# Mutational analysis of a minibinder against a ketosteroid isomerase-related protein

The binder covers a stretch of β-sheet and adjoining loops on a ketosteroid isomerase-related protein from Hymenobacter. This surface mixes aromatic and small nonpolar residues with charged ones, notably arginines. The 66-residue minibinder meets it with two helices and their connecting loop.

Target sequence: MNITATPTDTARQALRLLAAIHTGGPIEPYLAMLTDDFVFYMPVGPFKGRNEGRERAAECYRQIAASGPHILYEEPFRITANGDTVVLEFEDGGTLFGGTPYHNRIAASFDVRDGKIAAYREYFGEIDVDLMVGMAGIAAQ

Starting binder sequence: MRTLEEDERELEDILEMAEALARVYHAHKRENGDSDPESLRFYRRQMRAFAEEALELLKRIRRARR

Here is the predicted structure of the unmutated complex.
């Protein structure tokens, strides 16, 4: 019997791999899920806006891994699928760059194609000025 | 500092994000109706935040074009 991953299954796996990065796990498993023409959109920080390609994603998540925040993702409390687009809503929390406490509600949107992630869009429920500065990794001079 | 081209590009990115979010909002309502008001408030707050950010960028773009 063959078991075929649904777009929701693919998106859930991608989110688990992203969650692992935020607690010190490797980035390569997530990168392996991305299409060659992958694009991603971040709501804040040095990668805010549209970003193209697996190498750009690697740069983003290497910076996250190097900065040292430990953000725990809670189990998604709502999943909405529309064709090959899957959105998972969850809460996350922990400490940011510099030790600032953080908690937020997130919508993570994945466009799935052929069992891989072709696009990722991240939406923050709350954007705080201190949070934005911390996420940007900018040394205020 | 920020250039006119950078502001114009950022505005396009925000509009793309807002359009994608609107599709998510409608899919959520289609599947759940009004049964989860917290999720609906989340999406509406996000759309308002995008609108505010877009307005600020548009003001800067218009000033730069004068």
């Amino acid at each position: 019997m063959n078991i075929t991953a649904t777009p929701t299954d693919t998106a859930r796996q991608a989110l688990r791999l992203l969650a692992a990065i935020h607690t010190g796990g490797p980035i390569e498993p997530y990168l392996a899920m991305l299409t060659d023409d992958f694009v991603f959109y971040m709501p804040v920080g040095p990668f805010k806006g549209r970003n193209e390609g697996r190498e750009r994603a690697a740069e983003c998540y290497r910076q996250i891994a190097a900065s040292g925040p430990h953000i725990l993702y809670e189990e998604p409390f709502r999943i909405t699928a529309n064709g090959d687009t899957v959105v998972l809503e969850f809460e996350d929390g922990g400490t940011l760059f510099g030790g600032t406490p953080y908690h937020n509600r997130i919508a993570a949107s994945f466009d799935v194609r052929d069992g891989k992630i072709a696009a990722y869009r991240e939406y923050f429920g709350e954007i705080d000025v201190d949070l934005m500065v911390g996420m940007a990794g900018i040394a205020a001079q | 500092m920020r250039t006119l081209e950078e502001d114009e590009r950022e505005l396009e990115d925000i509009l793309e994000m807002a359009e994608a979010l609107a599709r998510v909002y409608h899919a959520h309502k289609r599947e759940n109706g009004d049964s989860d008001p917290e999720s609906l408030r989340f999406y509406r707050r996000q759309m308002r935040a995008f609108a505010e950010e877009a307005l600020e960028l548009l003001k800067r773009i218009r000033r730069a074009r004068r």

All structures and outcomes are computed rather than measured, with binding changes reflecting how a structure prediction model rates each interface. Every mutation is in the binder, and each design is built from, and compared with, the best design so far.

## 1. M17L and N32D

The M17L/N32D variant is predicted to show far weaker binding than the starting design. In helix 1, Met17 originally rests against target Tyr41, Arg121 and Tyr123, while Asn32 hydrogen-bonds to target Arg78. The variant has no reliable placement on the target. Branched leucine may fit less well than flexible methionine, but either mutation could be responsible. Neither is kept.

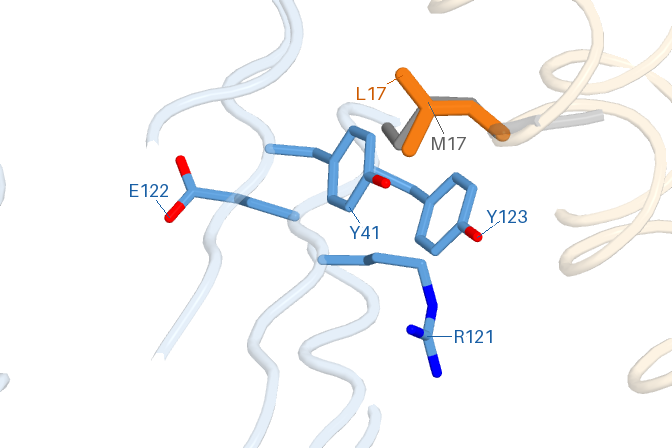
M17L overlaid on the earlier pose, with the old side chain gray, the new one orange, and target Tyr41, Arg121, Glu122 and Tyr123 blue. Dashes in these pictures mark polar contacts in a single prediction; only those that persist from model to model count as bonds in the text.

## 2. D36H

D36H is predicted to make this a much tighter binder. In the binder's loop, Asp36 forms a salt bridge with target Arg78; His36 hydrogen-bonds to that arginine instead and still lies against it. Binder His28 gains a hydrogen bond to target Thr80, although several contacts elsewhere lapse, including that of binder Asn32. Histidine may let the loop settle more favorably around the arginine. D36H is carried forward.

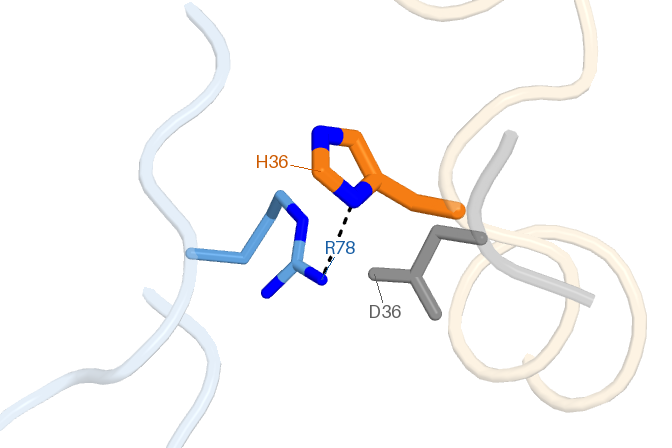
D36H beside target Arg78.

## 3. Y43E

The computed verdict on Y43E is sharply worsened binding. Tyr43, in helix 2, hydrogen-bonds to target Glu89. The variant cannot be positioned with confidence, plausibly because glutamate removes the hydroxyl donor and sets two negative charges together. Tyr43 stays.

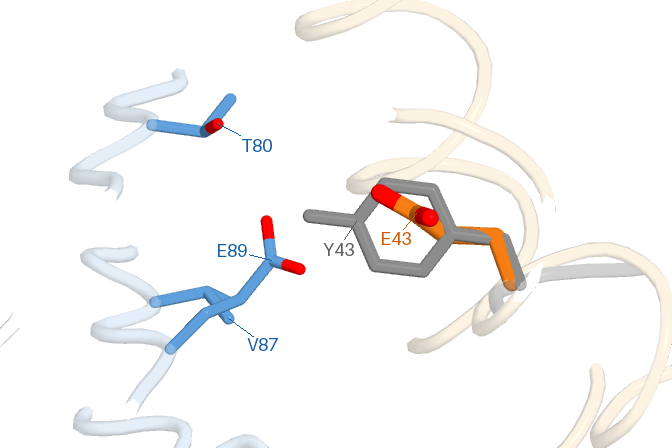
Y43E overlaid on the earlier pose, near target Thr80, Val87 and Glu89.

## 4. L21V and N32Y

For the L21V/N32Y variant, predicted affinity rises. In helix 1, Val21 contacts target Tyr123 as leucine does. Asn32 has no stable partner by this stage, whereas Tyr32 lies against target Arg78 and hydrogen-bonds to the backbone of target Ile79. Binder Glu38 also gains a salt bridge to target Arg78, while some polar contacts earlier in helix 1 disappear. Tyrosine's longer reach is a plausible explanation, although its effect is not isolated. Both mutations are kept.

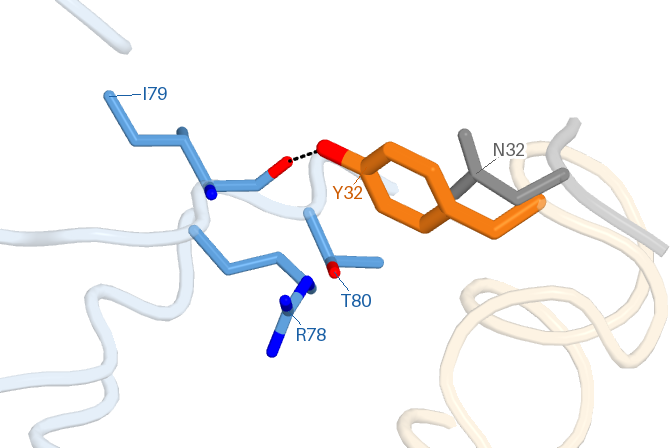
N32Y with target Arg78, Ile79 and Thr80.

## 5. E31V and E38S

With E31V and E38S, the modelled interface binds far worse. Glu31 in helix 1 only grazes target Ile79, Thr80 and Ala81, while Glu38 in helix 2 pairs with target Arg78. No dependable complex emerges. Losing a negative charge beside the arginine may matter, as may valine's poor helix propensity. Both are discarded.

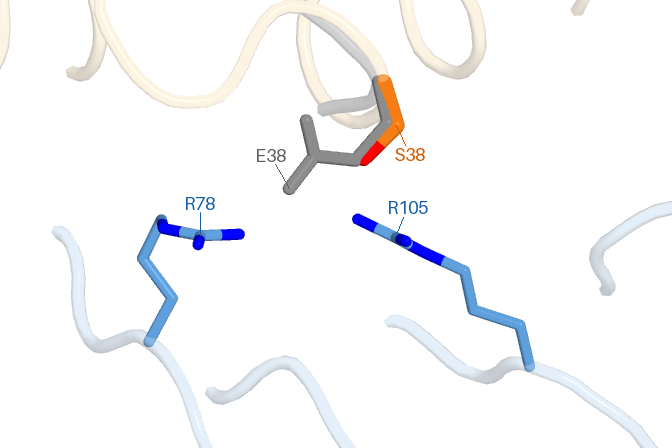
E38S overlaid on the earlier pose, near target Arg78 and Arg105.

## 6. V21I and Q46N

The binder is changed by V21I and Q46N, with essentially no net effect on predicted binding. Ile21 retains the contact with target Tyr123. In helix 2, Asn46, like glutamine, touches that tyrosine and hydrogen-bonds to the backbone of target Phe124. These conservative replacements apparently do the same jobs, and a few added contacts elsewhere bring no clear benefit. Neither is adopted here.

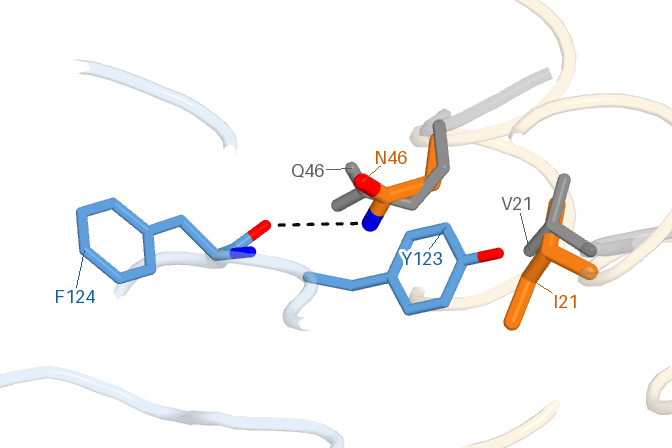
Q46N and V21I with target Tyr123 and Phe124.

## 7. H28R and E31D

The H28R/E31D variant is expected to show much weaker binding. His28 in helix 1 sits against target Arg78, so an arginine here could be repelled. Aspartate at the marginal position 31 might also destabilize the helix. The variant's placement is too uncertain to test either idea, and both mutations are dropped.

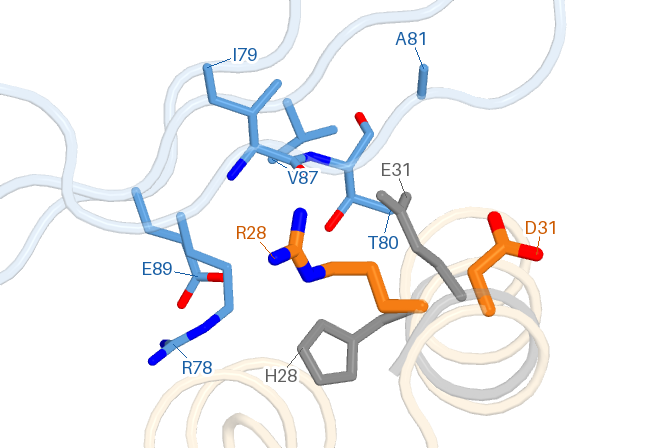
H28R and E31D overlaid on the earlier pose, near target Arg78 to Ala81, Val87 and Glu89.

## 8. V24E

V24E is predicted to make a far looser binder. Val24 in helix 1 makes a nonpolar contact with target Val87, and its replacement leaves no convincing bound arrangement. The likely cost is burying a charge in a hydrophobic contact. Val24 stays.

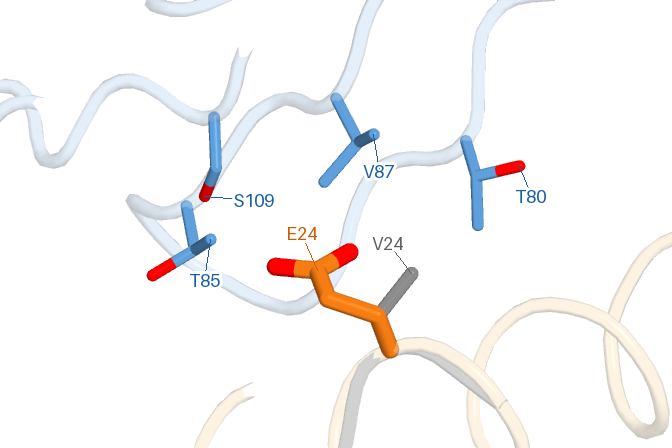
V24E overlaid on the earlier pose, near target Thr80, Thr85, Val87 and Ser109.

## 9. H28Y, E38K and F50L

The computed verdict on H28Y, E38K and F50L is greatly worsened binding. Beforehand, binder His28 and Glu38 engage target Arg78, and Phe50 in helix 2 meets target Tyr123. Afterwards, the binder cannot be placed reliably. Charge reversal near the arginine, crowding at position 28 and loss of the ring at position 50 could each contribute. None is kept.

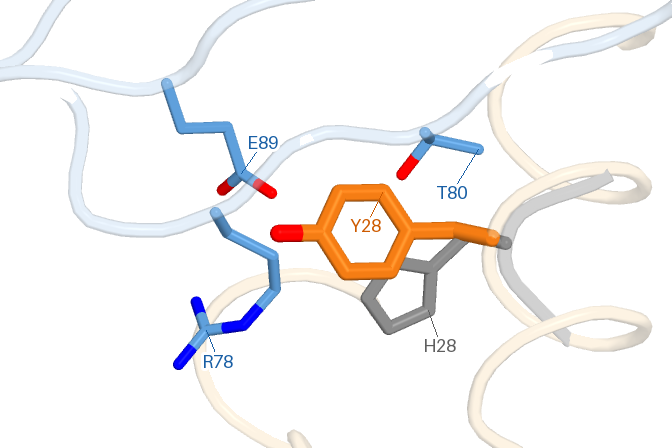
H28Y overlaid on the earlier pose, near target Arg78, Thr80 and Glu89.

## 10. E31L and R45H

For the E31L/R45H variant, predicted affinity stays about level. Leu31, like glutamate, only brushes target Ile79 and Thr80. Arg45 in helix 2 scarcely reaches target Gly125 and Glu126, and His45 has no consistent contact. Little appears to be at stake in either exchange, and neither is retained.

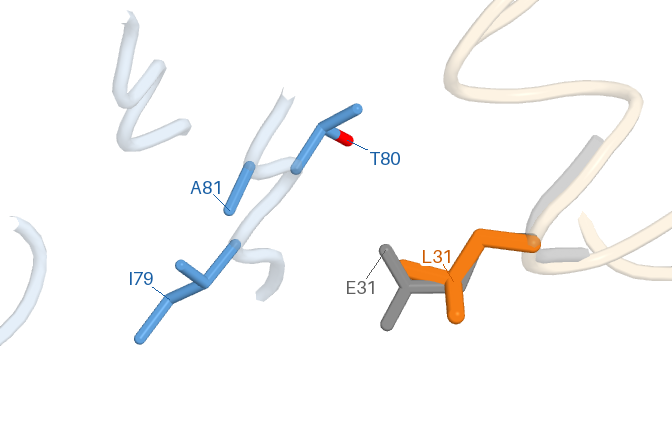
E31L with target Ile79, Thr80 and Ala81.

## 11. A20E

With A20E, the modelled interface binds about as well as before. Ala20 in helix 1 touches target Arg121. Glu20 adds a salt bridge to it and hydrogen bonds to target Ser109 and Tyr123. The contacts alone do not explain the lack of gain; the cost of stripping water from the carboxylate may offset them. Ala20 stays.

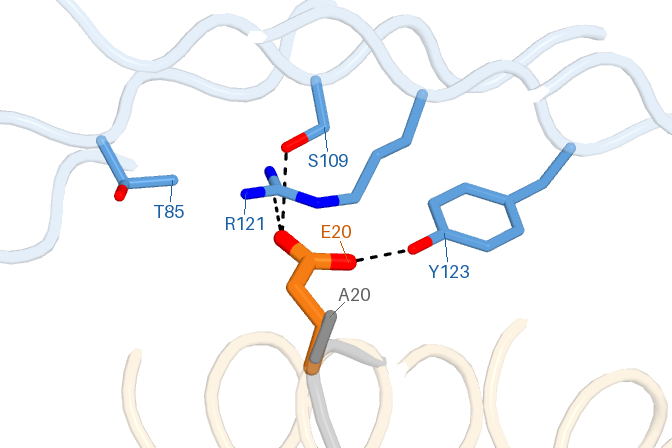
A20E with target Thr85, Ser109, Arg121 and Tyr123.

## 12. E31Q, Q46N and F50Y

The binder receives E31Q, Q46N and F50Y, and enhanced binding is predicted. Gln31 turns a glancing contact into hydrogen bonds with the backbone of target Ile79 and Ala81. Asn46 and Tyr50 preserve their predecessors' contacts with target Tyr123, and Asn46 still bonds to the backbone of target Phe124. Binder Asp13, Glu16 and Met17 also gain polar contacts. Glutamine can donate hydrogen bonds, unlike glutamate or leucine, which may suit this exposed backbone, but no mutation can be credited alone. All three are carried forward.

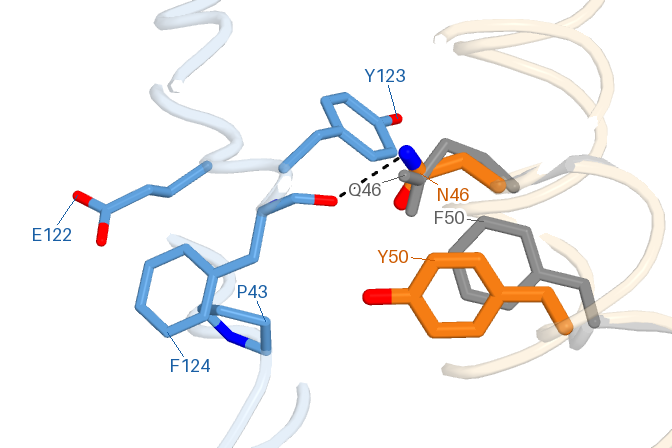
Q46N and F50Y with target Pro43, Glu122, Tyr123 and Phe124.

## 13. E38Q, S39R and F42Y

The E38Q/S39R/F42Y variant is expected to show far weaker binding. In helix 2 of the best design so far, Glu38 only skims target Arg105, but Ser39 hydrogen-bonds to target Arg78, Glu89 and Arg105. Phe42 nestles against target residues 105–107 and 123–125. The variant yields no trustworthy complex. Arginine may overwhelm serine's small site, and tyrosine's hydroxyl may not fit, though the effects cannot be separated. None is kept.

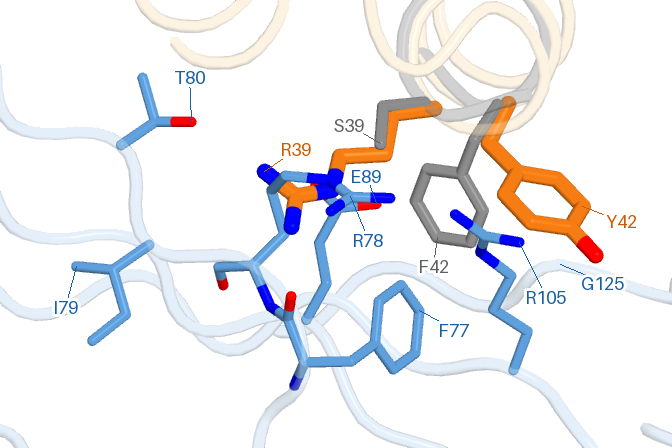
F42Y and S39R overlaid on the earlier pose, with target residues including Arg78, Glu89, Arg105 and Gly125.

## 14. A20L and A27L

A20L and A27L are predicted to make a looser binder. Both helix 1 leucines keep the alanine contacts, with target Arg121 and Asn82 respectively, and extend to target Tyr41 and Thr85. However, binder Glu16 and Met17 lose their contacts with target Arg121, suggesting that the added bulk displaces neighbors. Both alanines stay.

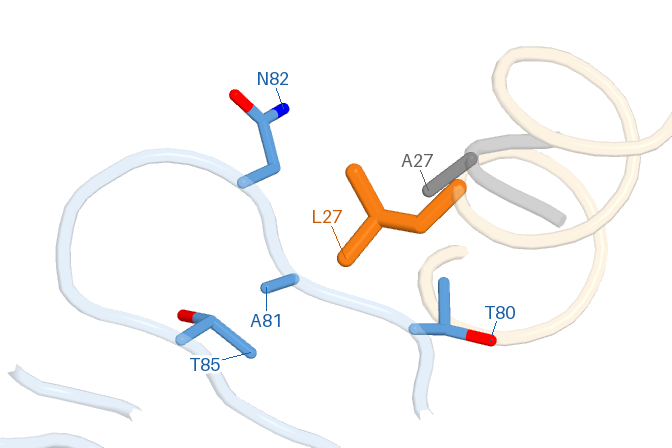
A27L with target Thr80, Ala81, Asn82 and Thr85.

## 15. Y43S

The computed verdict on Y43S is worsened binding. Binder Tyr43 covers target Val87 and Glu89 and hydrogen-bonds to the latter, whereas Ser43 makes no lasting contact. Together with Y43E, this suggests that the ring both fills space and carries the hydroxyl to its partner. Tyr43 is retained.

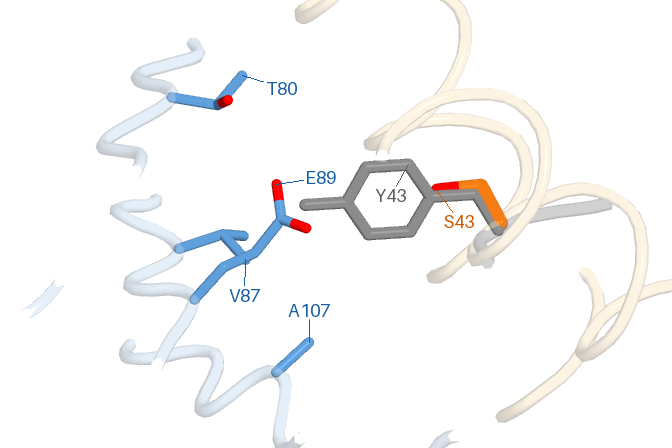
Y43S with target Thr80, Val87, Glu89 and Ala107.

## 16. E16P, H36L and E38K

For the E16P/H36L/E38K variant, predicted affinity falls steeply. Glu16 in helix 1 contacts target Tyr41 and pairs with target Arg121, while His36 hydrogen-bonds to target Arg78. The variant's position is unresolved. Proline may distort the helix, leucine cannot supply histidine's hydrogen bond, and Lys38 may be repelled by nearby target arginines. All three are discarded.

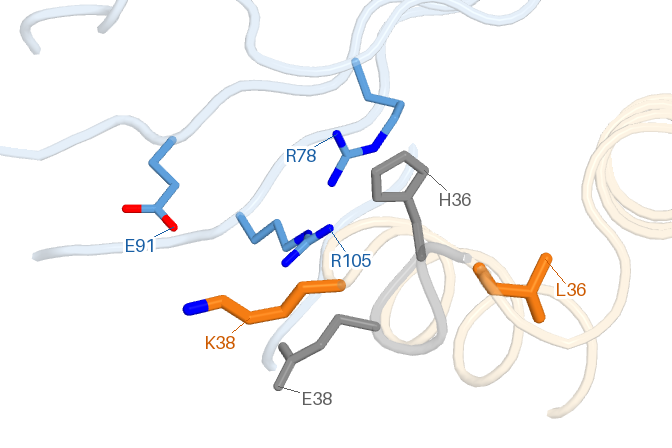
E38K and H36L overlaid on the earlier pose, near target Arg78, Glu91 and Arg105.

## Final design and target preferences

The best design overall is design 12, carrying L21V, E31Q, N32Y, D36H, Q46N and F50Y. Its interface is modelled with confidence, and its predicted binding is far stronger than that of the start.

Final binder sequence: MRTLEEDERELEDILEMAEAVARVYHAHKRQYGDSHPESLRFYRRNMRAYAEEALELLKRIRRARR

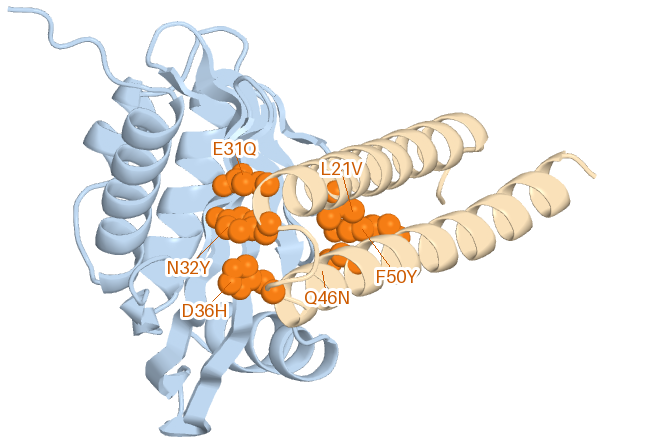
The final complex, with the target pale blue, the binder pale orange and side chains that differ from the start as orange spheres.

The predictions favor a nonpolar and aromatic center. Binder Met17, an aliphatic residue at 21 and a ring at 50 gather around target Tyr123, with Phe42 alongside. Binder Val24 and Tyr43 cover target Val87, and single mutations support a nonpolar side chain at the first and tyrosine at the second.

Around this center, they favor neutral hydrogen-bonding groups. Binder His36 beside target Arg78 has the clearest support, and the small Ser39 links that arginine's charged neighborhood. Gln31, Tyr32 and an amide at binder position 46 reach the target backbone.

The predictions disfavor glutamate at binder positions 24 and 43, serine at 43, and paired leucines at 20 and 27. More tentatively, they favor keeping binder Glu16, Met17, His28, Glu38, Ser39 and Phe42, which are replaced only alongside other mutations. Extra contacts alone do not ensure stronger predicted binding.